A binder for this site must cover a strip of greasy side chains along a helix while accommodating the charged residues that border it. The target is a zinc-ribbon domain-containing protein from Vibrio.

Target sequence: MPCIIDINHDVSKNKESQWVSLCGKHLWFSNDPHKSIENAKLSGKPICKTCRKIAGIPMSSRRKPEVEAPFKIYTVGAGEIKERIAIKETDTGFRTQGGDLQYKNQRLDAGLWKNIGGDASKLVTTRELEQARSLAKHQITMLKEYVSKLPELITSLETKLSKYED

Starting minibinder: PSPSFMRKLRRTQRQPRELSREVRRLNREGGSEAEFAAAIRMHPYLTRAVEALEREDRRARAAQ

A model of the two together, with the target as the first chain:
């Protein structure tokens, strides 16, 4: 990270280098210390944070993230939809007003819905309310189908144990 | 089979029978989501218990 040369530093007191940066670093080479700001800008690299602060150089060459207008997002999981407010969309998620990142695609990692599996274990966040409604309805259908088959699954366990009854 | 195995077997045989009766009752008479959720949670627990008994039985037979 390029540093700015302190042209007012008395280098006669330094035995190891001819230049010192505004942040106090000893610099081995400089073609022209009066051009150190210009040279840093031409490099395209960000200037040392401490040197910028001391020199009063604004960060106009660095782009700050643009804050978008708030918009609604919907998190769907366990057959439920929860509404939140986001300020930015990224490739993998949404940033909320609190600064948290809400990922677009996750899974429940324990409990009832993980045990059912498949789409029932999904935890999805989307801007599209109808997409959220469709997935929530699908998850409830999967729960109902699992419950309707549960007696058969239990019978399978009884059958495995029946070989020991004699 | 060992006395320890037989104790585990008897306990494990009762639980699926009890769960089966409860699920059939819930399906017939209705129940809360919480009651169905409890039954759903019990099934994988019992599946693992049965599998553990089967592994114990196989190890005991292999040691003979």
């Amino acid at each position: 990270m390029p540093c700015i040369i302190d042209i007012n530093h008395d280098v006669s007191k330094n035995k190891e280098s001819q230049w010192v940066s505004l942040c106090g670093k000893h610099l081995w080479f400089s073609n022209d210390p009066h051009k150190s700001i210009e040279n840093a800008k031409l490099s395209g690299k960000p200037i040392c944070k401490t040197c910028r602060k001391i020199a009063g150089i604004p960060m106009s060459s660095r782009r700050k993230p643009e804050v978008e207008a708030p918009f609604k997002i919907y998190t769907v999981g366990a057959g439920e939809i929860k509404e939140r407010i986001a300020i930015k969309e990224t490739d993998t998620g949404f940033r909320t007003q609190g600064g948290d990142l809400q990922y677009k695609n996750q899974r429940l990692d324990a409990g009832l819905w993980k045990n059912i599996g498949g789409d029932a274990s999904k935890l999805v966040t989307t801007r599209e309310l109808e997409q959220a409604r469709s997935l929530a309805k699908h998850q409830i259908t999967m729960l109902k189908e699992y419950v309707s088959k549960l007696p058969e699954l239990i019978t399978s366990l009884e059958t495995k144990l029946s070989k020991y009854e004699d | 089979p060992s006395p320890s195995f037989m104790r585990k077997l008897r306990r494990t045989q009762r639980q699926p029978r009890e769960l089966s009766r409860e699920v059939r009752r819930l399906n017939r008479e209705g129940g809360s989501e919480a009651e169905f959720a409890a039954a759903i949670r019990m099934h994988p627990y019992l599946t693992r218990a049965v599998e553990a008994l089967e592994r114990e039985d196989r190890r005991a037979r292999a040691a003979q």

All structures and outcomes here are computed, not measured. Each trial alters the incumbent, the best design so far. Residues numbered up to 64 belong to the two-helix binder; all higher numbers belong to the target.

Q: Binder L9 and S20, in helix 1, rest against target Y164 and I154 respectively. Would you expect L9A+S20D to loosen the binder's hold?

A: Yes, the predicted hold loosens. No reliable placement emerges, but alanine may surrender nonpolar contact, and aspartate may sit poorly beside I154.

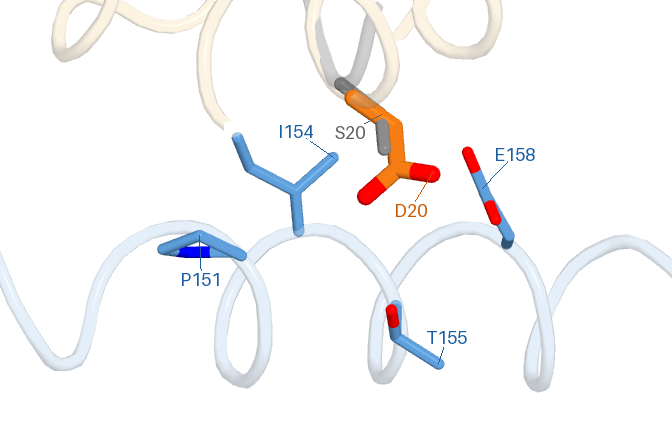
S20D overlaid on the earlier pose near target I154 and E158, with the old side chain gray, the new orange and target residues blue. Only one of the repeated predictions is pictured each time, with dashes for its possible hydrogen bonds; the description keeps to bonds found in a majority of the models.

Q: L9 touches Y164, while N27 grazes V147 and P151. Is L9M+N27L worth making?

A: Probably not; binding is predicted to fall sharply. The variant's position is uncertain, so contacts cannot explain why.

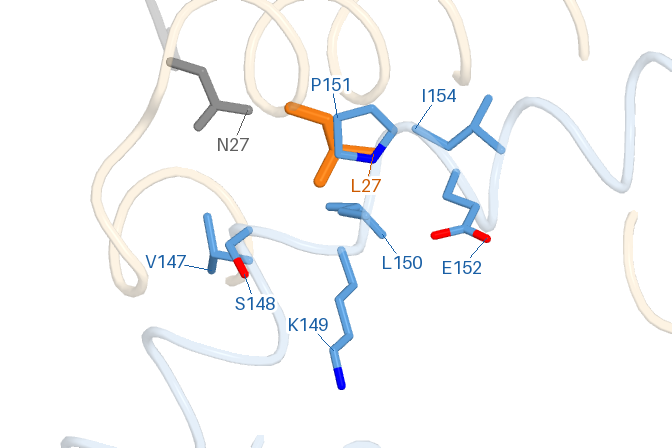
N27L overlaid on the earlier pose near target V147 and P151.

Q: Q13 lies against L161, and L19 against I154. Does binding survive Q13I+L19W intact?

A: No, it is predicted to weaken. Tryptophan may be too bulky here, though there is no dependable structure to check.

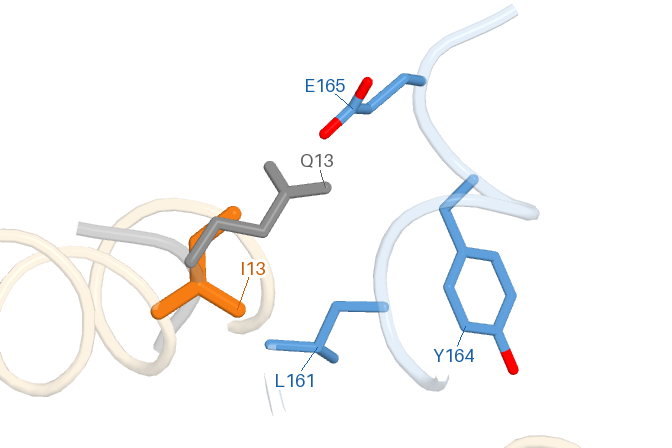
Q13I overlaid on the earlier pose near target L161, Y164 and E165.

Q: S20 touches I154. Does the S20M variant gain or lose affinity?

A: It gains predicted affinity and becomes the incumbent. M20 reaches P151 as well as I154, so its longer, nonpolar chain probably adds useful packing in this version of the binder.

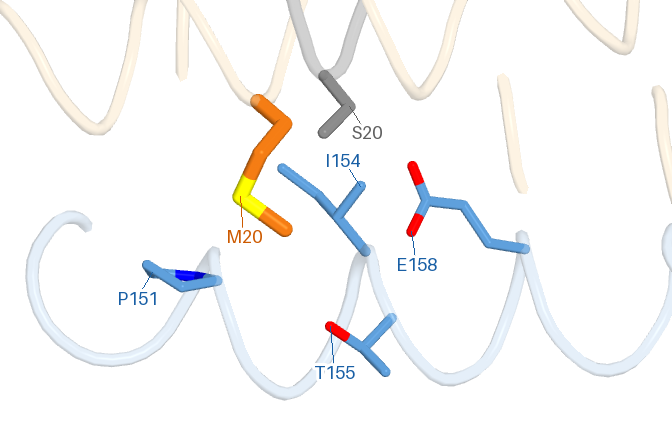
S20M beside target P151 and I154.

Q: In helix 2, E33 meets I140, while I40 nestles among L112, L143, Y146 and V147. What is the verdict on E33G+I40H?

A: Favorable: stronger binding is predicted, and both swaps carry forward. The G33 backbone hydrogen-bonds to E80, and H40 contacts I116 and Y146. Elsewhere, V23 picks up V147 and R41 meets W113. Removing an acid near E80 may help, but neither swap is tested alone.

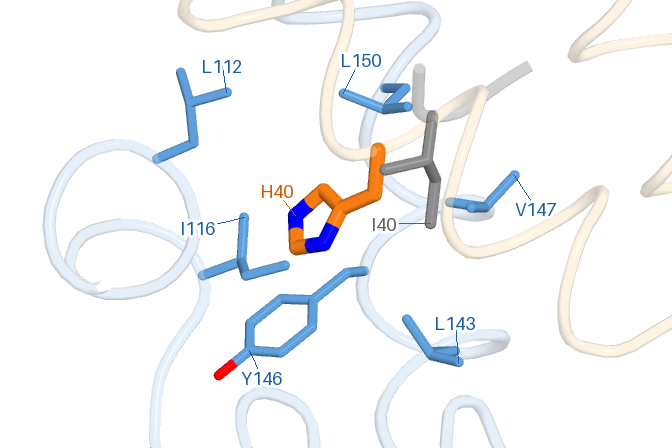
I40H among target L112, I116 and Y146.

Q: F5 leans on Y164, and R17 now only brushes E158. Is F5Y+R17K bad news for binding?

A: Yes, predicted binding suffers badly. Both swaps are conservative, yet no trustworthy arrangement emerges, leaving the loss unexplained.

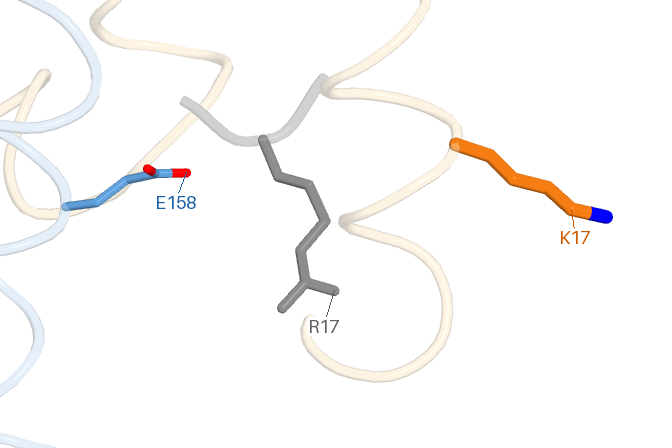
R17K overlaid on the earlier pose near target E158.

Q: P16, in helix 1, skims I154, E158 and L161; H40 contacts I116 and Y146. Would you expect P16L+H40I to loosen the hold?

A: No, the modelled hold tightens, giving a new incumbent. L16 settles against I154, L157 and E158, while the restored I40 adds L112, L143 and V147 to histidine's partners. L9 also reaches L161, and T47 reaches L157, though V23 leaves V147. Replacing proline may steady the helix, and isoleucine plausibly suits its greasy surroundings.

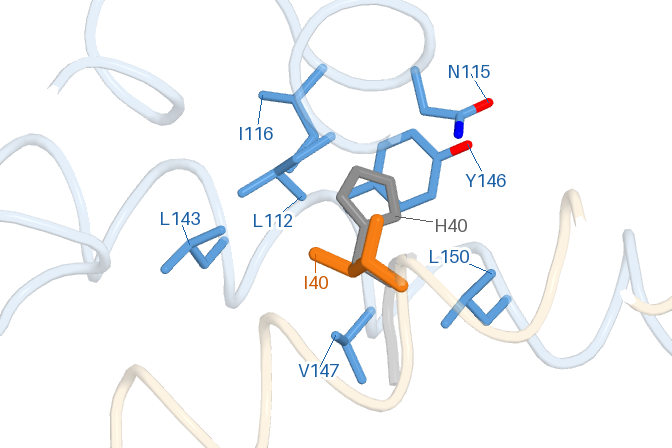
H40I among target L112, L143, Y146 and V147.

Q: In helix 2, F36 covers I140, K144 and V147, while A39 grazes L150. Is F36K+A39E worthwhile?

A: Probably not; a large drop in binding is predicted. The binder sits differently, and neither new residue keeps a stable contact. Charges likely suit this mostly nonpolar patch poorly.

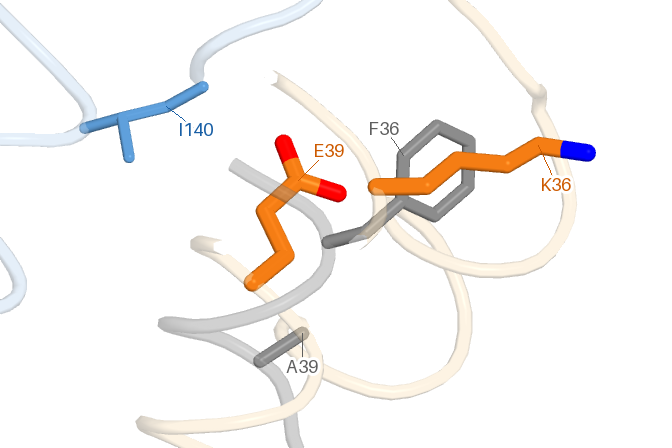
F36K+A39E near target I140, with the old binder overlaid on the new pose.

Q: E54, in helix 2, forms a salt bridge with K163. Does binding survive E54V intact?

A: Yes, predicted binding is about the same, and the incumbent stays. V54 loses the bridge and merely brushes Y164, suggesting that the charge pair contributes little.

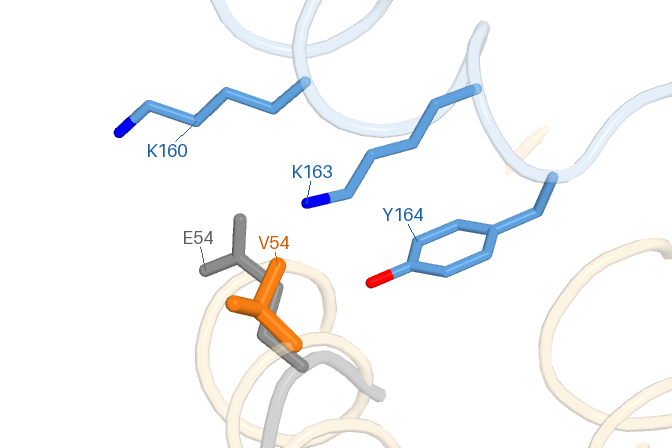
E54V near target K160, K163 and Y164.

Q: M20 contacts P151 and I154, and T47 touches L157. Does M20N+T47M gain or lose affinity?

A: Neither; computed affinity hardly moves, and the swaps are dropped. N20 keeps only I154, M47 still meets L157, and G33 loses its bond to E80. Either both positions are tolerant or the effects cancel.

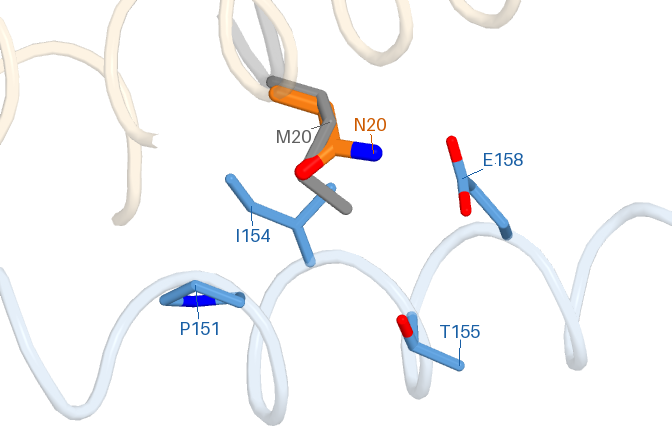
M20N beside target P151 and I154.

Q: L16 rests on I154, L157 and E158, while P44, in helix 2, has no lasting target contact. What is the verdict on L16F+P44G?

A: Favorable: predicted binding strengthens, and this becomes the incumbent. F16 extends to L161, and G44 grazes N115. A37 gains L112 and R41 forms a salt bridge with D109, while some contacts lapse, including the E54 bridge. The ring may cover the strip better, or losing proline may let helix 2 resettle.

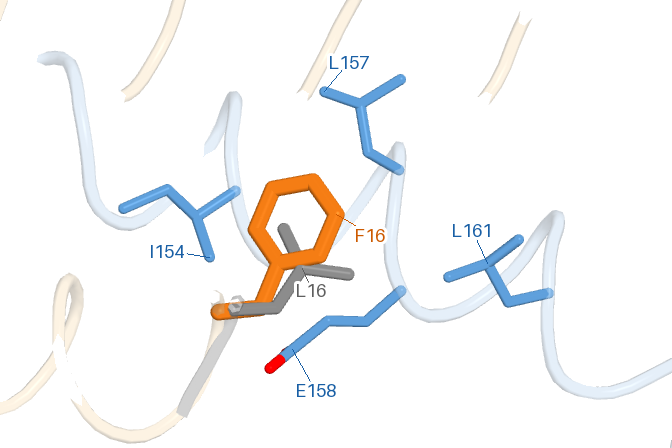
L16F against target I154, L157, E158 and L161.

Q: F16 spans I154, L157, E158 and L161, and R41 pairs with D109. Is F16Y+R41Q bad news?

A: Yes, binding is expected to suffer. Y16 loses E158, Q41 trades the salt bridge for contact with L112, and A37 and I40 both leave L112. The missing charge pair or an awkwardly placed hydroxyl could be responsible.

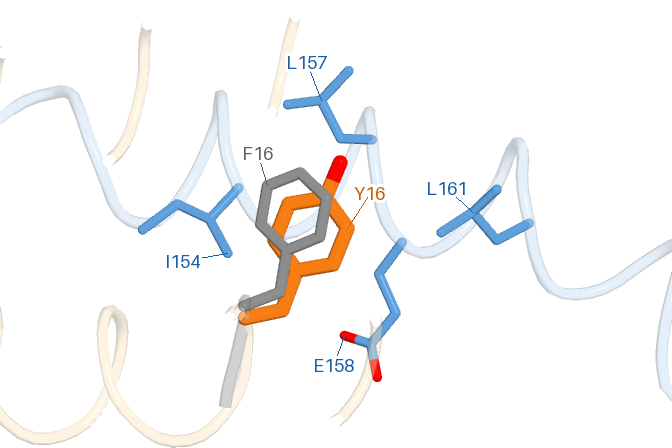
F16Y against target I154, L157, E158 and L161.

Q: V23 touches L150 and P151; F36 covers I140, K144 and V147. Would you expect V23R+F36M to loosen the hold?

A: Yes, the predicted hold loosens. R23 adds I154 and M36 exchanges I140 for L143, but L9 and F16 lose L161, and M20 loses P151. Despite a new hydrogen bond from H43 to Y146, fitting arginine into a nonpolar spot may disturb helix 1.

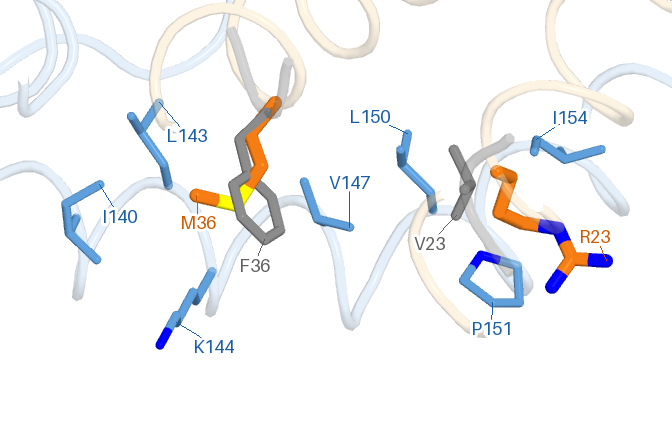
V23R+F36M near target I140, V147, L150 and P151.

Q: M20 lies against P151 and I154. Is M20S worth making?

A: Not for binding; no real change is expected, so M20 stays. S20 only skims I154 and E158. Methionine's earlier advantage seems to depend on context, perhaps fading once F16 also covers I154.

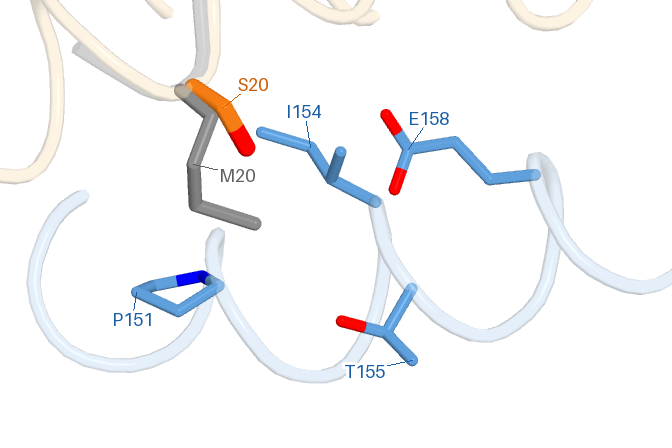
M20S beside target P151, I154 and E158.

Q: F5 contacts Y164, and the A34 backbone hydrogen-bonds to E80. Does binding survive F5W+A34K intact?

A: Yes, it is predicted to hold level, and the incumbent stays. W5 keeps Y164, and K34 keeps the backbone bond while also resting against E80. Gains such as an E54 salt bridge to K160 may offset packing lost by L9 and V50.

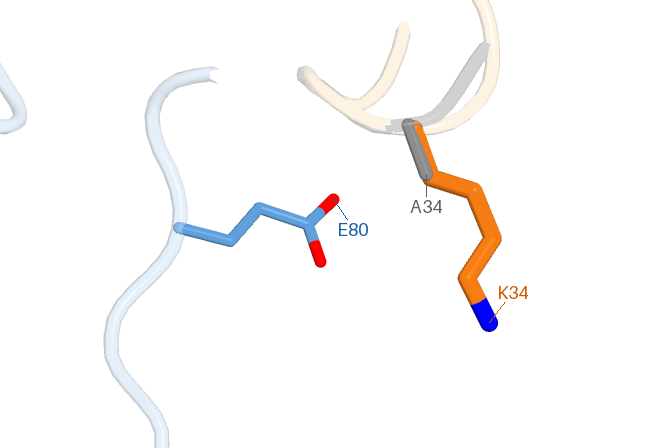
A34K beside target E80.

Q: F16 covers I154, L157, E158 and L161, while R41 bridges to D109. Does F16T+R41Y gain or lose affinity?

A: It loses predicted affinity. T16 retains only E158, and Y41 meets L112 instead of D109. Threonine is probably too small to cover the strip, though the lost salt bridge may also matter.

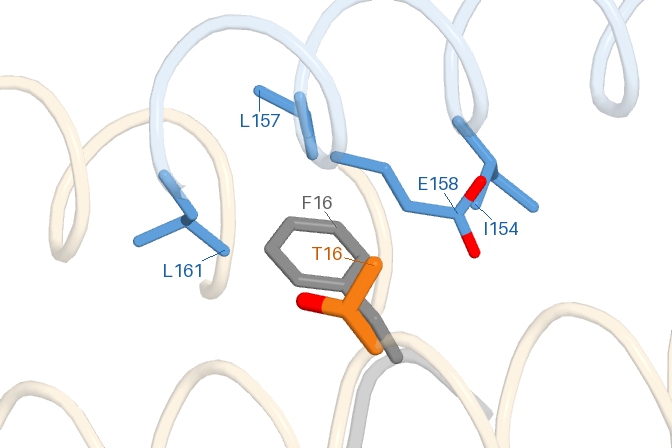
F16T against target I154, L157, E158 and L161.

The best design in the series carries P16F+S20M+E33G+P44G. It is predicted to bind far better than the start, with a confidently modelled interface.

Final sequence: PSPSFMRKLRRTQRQFRELMREVRRLNREGGSGAEFAAAIRMHGYLTRAVEALEREDRRARAAQ

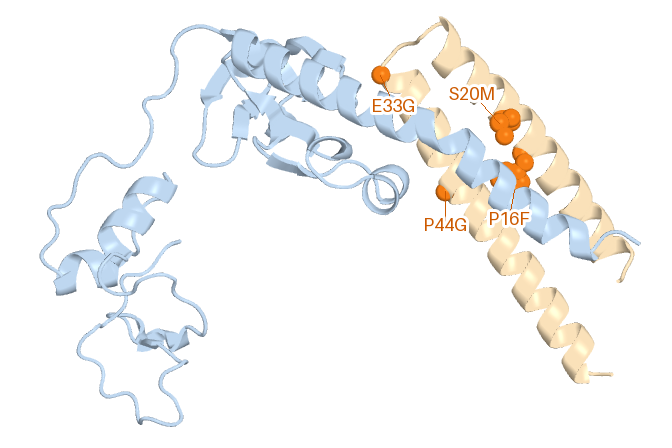
The final complex, with the target pale blue, the binder pale orange and side chains that differ from the start as orange spheres.

The predictions favor a nonpolar binder face along the target helix from I140 to Y164. That means phenylalanine at 16 over I154, L157 and L161, another at 36 over I140 and V147, and branched aliphatic side chains at 23 and 40. F5 and L9 cover Y164. At the edge, the favored design pairs R41 with D109 and offers E80 the backbone of G33 and A34. Most of these preferences, like glycine at 44, are inferred from paired swaps.

Position 54 tolerates valine, and methionine at 20 helps in one background but is dispensable in another. The predictions argue against charges at 23, 36 and 39, against making 16 more polar while removing R41, and against assuming that conservative swaps in helix 1 are harmless.